# Antibody Fv designs against a Tumebacillus sigma-70 region 4 protein

Target sequence: MGMVKRDIDKGRRMADVFDYGSTAALKTALRSLHKLRLSAEQGCPTAQAILIDLKTALGEYKSDEVLGRVVVTDRQKEAIVLHLIDDRSLQETAQLLGVDPTAISHRVASGLKRMMHFLQTGRAA

Starting Fv: VH: EVQLVESGGGLVQPGGSLRLSCAASGFTISSYFIHWVRQAPGKGLEWVARIKPDAGLTNYADSVKGRFTISADTSKNTAYLQMNSLRAEDTAVYYCARGSDKSLFYGFDYWGQGTLVTVSS VL: DIQMTQSPSSLSASVGDRVTITCRASQDFIFGLAWYQQKPGKAPKLLIYSVDSLESGVPSRFSGSGSGTDFTLTISSLQPEDFATYYCQQLVSLPLTFGQGTKVEIK

The target was an RNA polymerase sigma factor 70 region 4 type 2 domain-containing protein from Tumebacillus. Its mostly helical binding site combined hydrophobic residues (V81, L82, I85, L96, L97) with charged ones (R37, E60, D74, R75, E78, D86, R88). Structures and binding changes alike came from a model's prediction of each variant's interface, not from measurement.

Binder residues are marked heavy or light, and unmarked residues belong to the target. Numbering is sequential along each chain and follows no antibody scheme. Each design was built on the template, the best design up to that point.

## The light-chain loops and heavy CDR-H3

Light S93G left predicted binding essentially unchanged. The CDR-L3 serine had only grazed R88 and L96, and glycine still brushed L96, so the hydroxyl probably contributed little. Elsewhere, light D52 came near the similarly charged E60. The starting Fv remained the template.

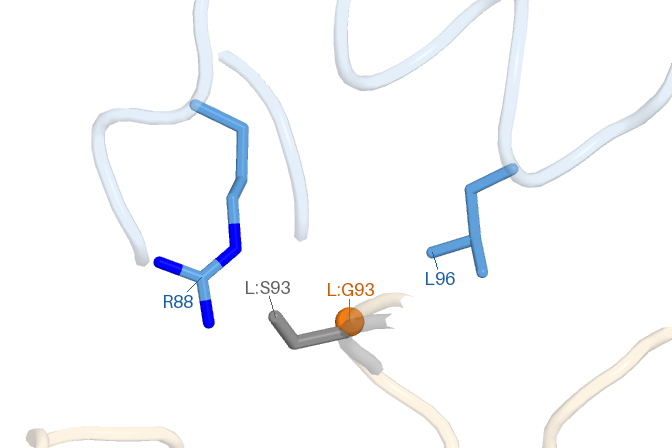
Light S93G near target R88 and L96, with the old side chain in gray, the new one in orange and target residues in blue. Each close-up shows one of several predicted models, with close polar atoms joined by dashes; a bond that most other predictions lack is treated as absent in the text.

Light F29Y with light S93K scored far below the template. The CDR-L1 phenylalanine had made only marginal contact with H34 and D86, as had the serine with R88 and L96, yet the variant could not be placed reliably on the target. Such faint contacts did not explain so large a drop.

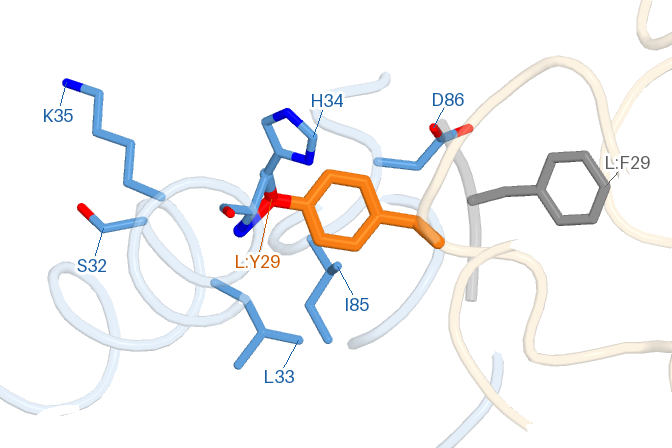
Light F29Y among target L33, H34, I85 and D86.

Heavy F105I was expected to reduce affinity sharply. This CDR-H3 ring had rested against E78, V81 and L82, and with isoleucine no dependable binding mode emerged. Both side chains are hydrophobic, so the ring's size and flat shape probably mattered.

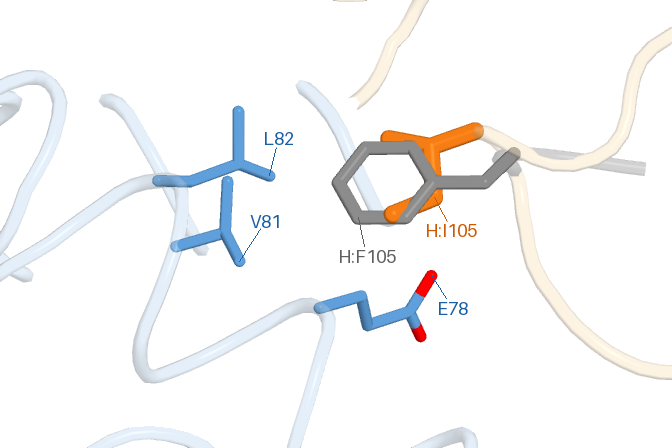
Heavy F105I beside target E78, V81 and L82.

With light D28T and light F29R, the modelled interaction got much weaker. The aspartate had lain against H34, while the phenylalanine had hardly met the target. Replacing an aromatic residue with a charged one may have disturbed CDR-L1, but the complex was too uncertain to show new contacts.

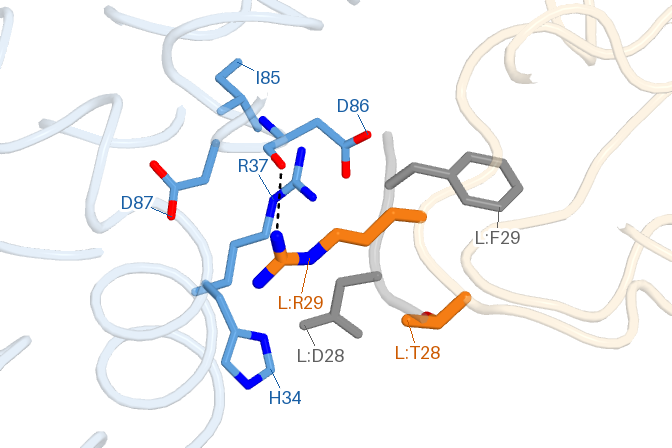
Light D28T and F29R near target H34, R37 and D86.

Heavy F33Y with heavy Y106L reduced predicted binding. In CDR-H1, the new tyrosine turned glancing contacts with L96 and L97 into a hydrogen bond to the L97 backbone. In CDR-H3, leucine lost the old tyrosine's hydrogen bond to D74 and found no lasting partner. That loss may have outweighed the gain.

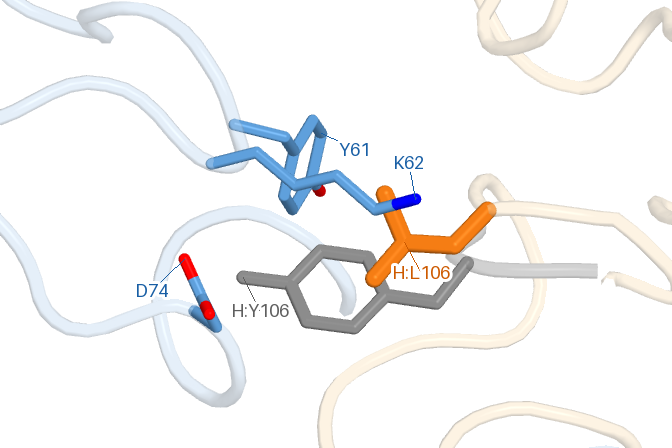
Heavy Y106L with target Y61, K62 and D74.

The design carrying heavy L57R and heavy L104R fell far below the template in predicted binding. Heavy L57 had touched G98, while heavy L104 had nestled against L96 and L97 and bonded to E78 through its backbone. The variant had no trustworthy placement. A charge would plausibly suit that leucine patch poorly, though neither arginine was tested alone.

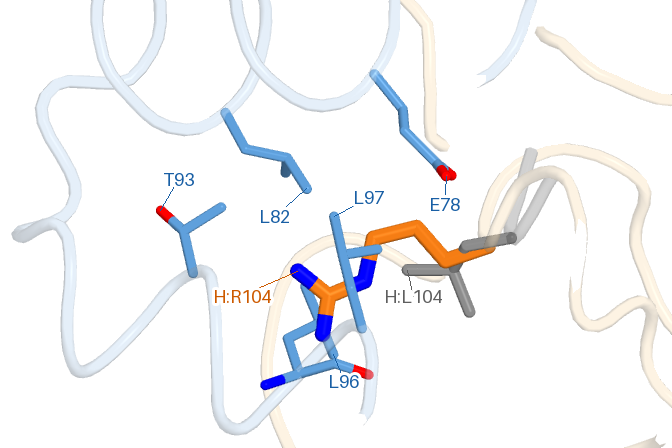
Heavy L104R, overlaid on the earlier design's pose, with target E78, L82, L96 and L97.

Predicted binding was also greatly reduced by heavy F105V with light S93R. The ring that had covered E78, V81 and L82 was gone, a long cation replaced the serine near R88, and the Fv's position became uncertain. The result agreed with the isoleucine substitution at heavy 105, although the arginine may have contributed.

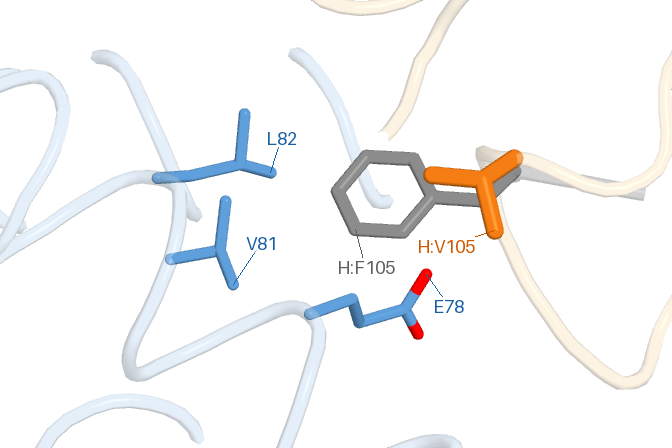
Heavy F105V, superimposed on the earlier design's pose, beside target E78, V81 and L82.

## The polar rim at E60, R37 and D74

Light F31Y was expected to enhance affinity, and this design became the template. Tyrosine kept the phenylalanine's contacts with K77 and V81 while also lying against E60 and hydrogen bonding to it. Adding a hydroxyl within reach of a carboxylate, without giving up the ring, probably explained the gain, even though heavy L57 lost its packing against G98.

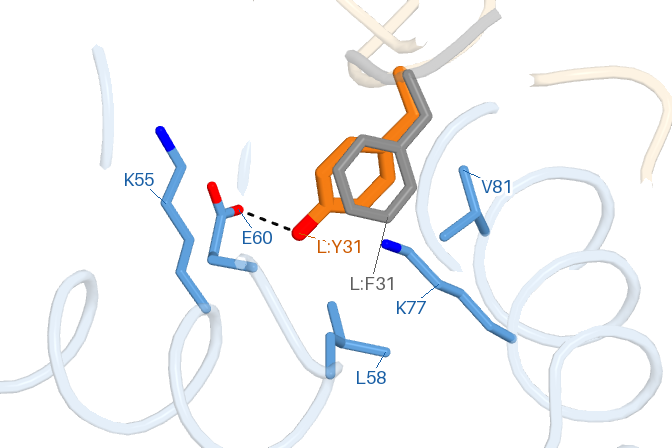
Light F31Y among target L58, E60, K77 and V81.

Heavy S103R with light I30N made the modelled interaction much weaker. Arginine traded the serine's hydrogen bond to E78 for a salt bridge with D74. Asparagine bonded to R37 and D86 and still met I85, but gave up the isoleucine's contacts with L33 and V81. The Fv shifted, breaking the links from heavy L104 to L97, heavy Y106 to D74 and light D28 to H34. The new polar bonds apparently could not make up for the disturbed fit.

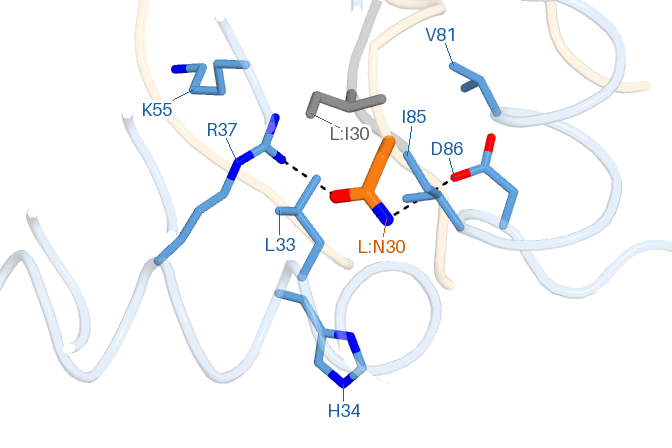
Light I30N with target L33, R37, V81, I85 and D86.

Heavy S103N with light D28N improved predicted binding, and both mutations entered the template. Heavy N103 stayed against D74 and E78 but hydrogen bonded to the D74 backbone in place of E78. Light N28 remained on H34 and replaced the aspartate's salt bridge to R37 with a hydrogen bond. The backbones of heavy D101 and K102 also bonded to R75, and heavy Y106 settled against D74. CDR-H3 may have been better seated, but the effects of the two mutations could not be separated.

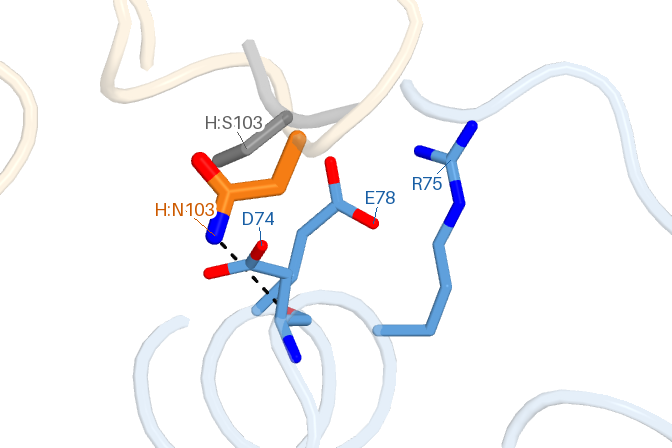
Heavy S103N beside target D74, R75 and E78.

## CDR-L3 and the central helix

Light L91Y scored far below the template. Leucine and tyrosine both merely skimmed L96, so the differences lay elsewhere. Light N28 gained a backbone hydrogen bond to R88, but heavy K102 lost its bond to R75, and heavy N103 and Y106 lost theirs to D74. The larger side chain may have displaced CDR-H3.

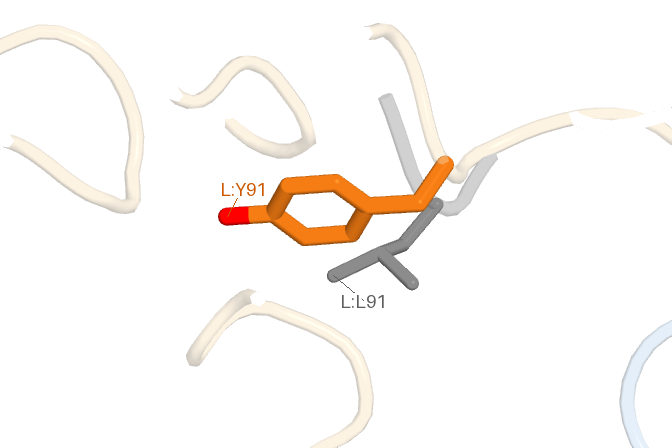
Light L91Y, with no target residue near enough to be drawn.

Heavy Y106F with light I30V was expected to reduce affinity greatly. Without its hydroxyl, heavy 106 lost D74 and had no stable target contact, and heavy N103 came away from D74 and E78. The valine kept I85 and the backbone bond to D86, but met R37 in place of L33 and K55. Either small deletion could have loosened the fit.

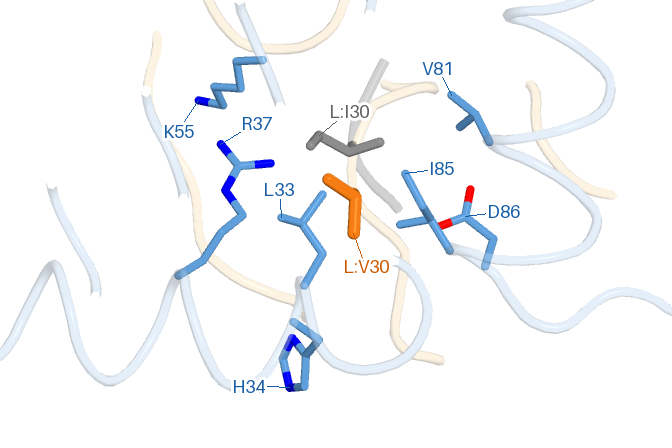
Light I30V among target L33, R37, K55, I85 and D86.

When heavy Y106F was paired with light Y31F, the modelled interaction again got far weaker. The heavy-chain ring left D74 for K62. The light-chain ring kept its neighbours and added L58, but could no longer hydrogen bond to E60. Light Q27 also lost its bond to R88. New contacts, including a salt bridge from light D52 to K55, seemed a poor substitute for the tyrosine hydroxyls.

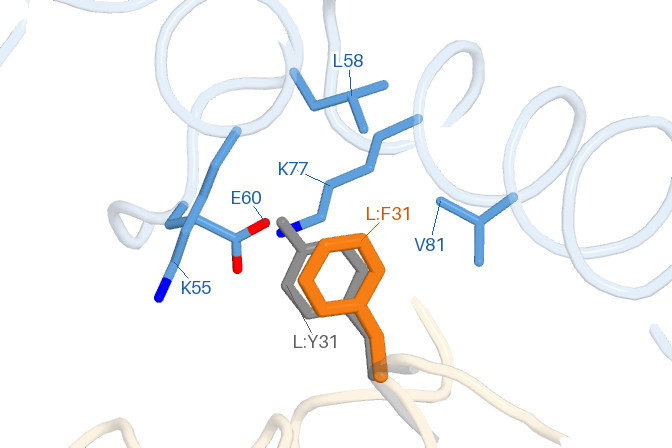
Light Y31F with target L58, E60, K77 and V81.

Heavy L104N with light V92E sharply reduced predicted binding. The leucine had fitted against E78, L96 and L97, and the valine against L82. No convincing complex was obtained, plausibly because polar groups are costly to bury against hydrophobic surfaces.

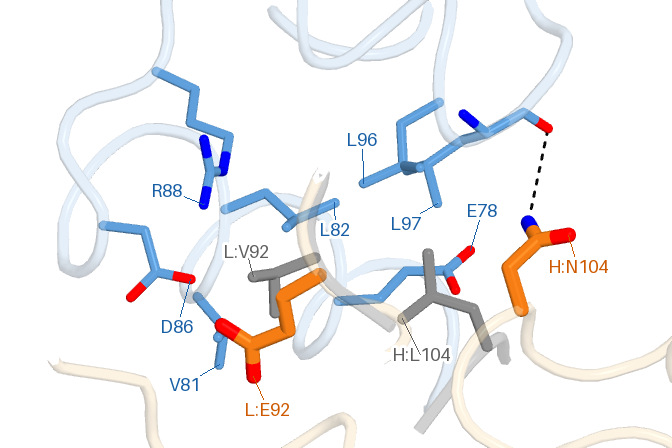
Heavy L104N and light V92E near target E78, L82, L96 and L97.

## Heavy-chain contacts at Q95 and D74

Heavy R50H with heavy L57N scored above the template and replaced it. In CDR-H2, histidine gave up the arginine's hydrogen bonds to the Q95 and L96 backbones and only brushed L96. Asparagine, where leucine had scarcely reached the target, bonded to the Q95 backbone and lay against G98. Heavy N59 also gained bonds to the backbone and side chain of Q95. This rearranged network appeared to outweigh both the lost bonds and the approach of heavy K52 to the similarly charged R75.

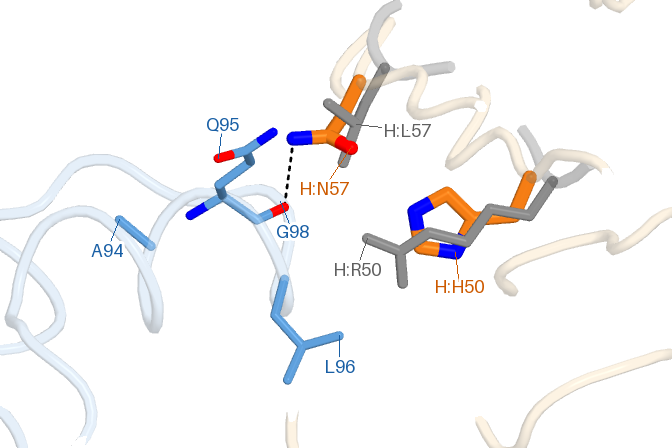
Heavy R50H and L57N beside target A94, Q95, L96 and G98.

Heavy N103T with light N28D weakened the modelled interaction, and neither was kept. Threonine bonded to E78 but lost the asparagine's hold on the backbone and side chain of D74, while heavy K102 lost its bond to R75. The restored aspartate made no bond to R37 and only grazed H34, D86 and R88. These losses supported the asparagine pair without showing which member mattered more.

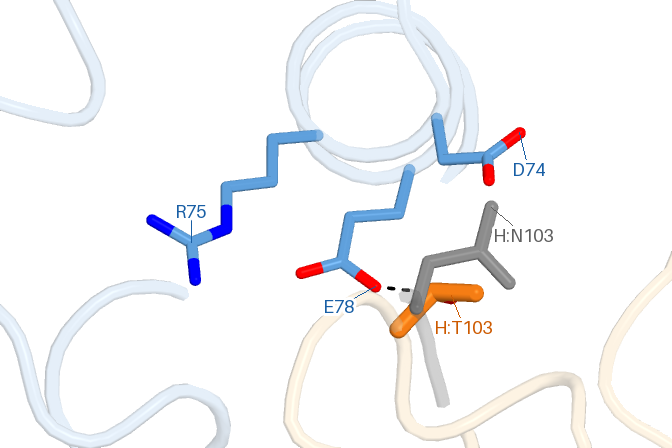
Heavy N103T with target D74, R75 and E78.

## The whole interface

The best design carried heavy R50H, L57N and S103N with light D28N and F31Y. It scored far above the starting Fv, and its interface was predicted with confidence.

Final Fv: VH: EVQLVESGGGLVQPGGSLRLSCAASGFTISSYFIHWVRQAPGKGLEWVAHIKPDAGNTNYADSVKGRFTISADTSKNTAYLQMNSLRAEDTAVYYCARGSDKNLFYGFDYWGQGTLVTVSS VL: DIQMTQSPSSLSASVGDRVTITCRASQNFIYGLAWYQQKPGKAPKLLIYSVDSLESGVPSRFSGSGSGTDFTLTISSLQPEDFATYYCQQLVSLPLTFGQGTKVEIK

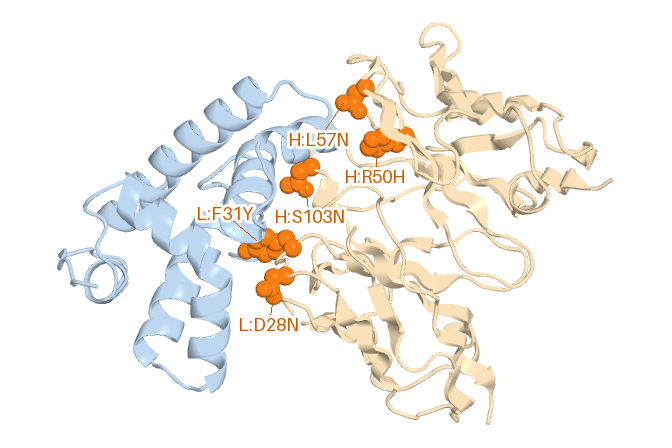
The final complex, with the target in pale blue, the binder in pale orange and side chains that differ from the start as orange spheres.

The predictions favored a hydrophobic centre, with an aromatic ring at heavy 105 over V81 and L82 and leucine at heavy 104 against L96 and L97. Isoleucine at light 30 and valine at light 92 extended that surface. Of these positions, only heavy 105 was tested alone.

Around the centre, they favored neutral hydrogen-bonding side chains: tyrosine at light 31 for E60, tyrosine at heavy 106 for D74, and asparagines at heavy 103, light 28 and heavy 57 for D74, R37 and Q95 respectively, the last alongside histidine at heavy 50. Apart from light 31, these preferences rested on paired mutations.

The predictions argued against smaller branched residues at heavy 105, a bulky tyrosine at light 91 and removal of the contacting tyrosine hydroxyls. Paired changes that replaced light F29 or brought polar or charged groups into the hydrophobic centre were also disfavored, as were new polar bonds that came at the cost of the existing CDR-H3 contacts.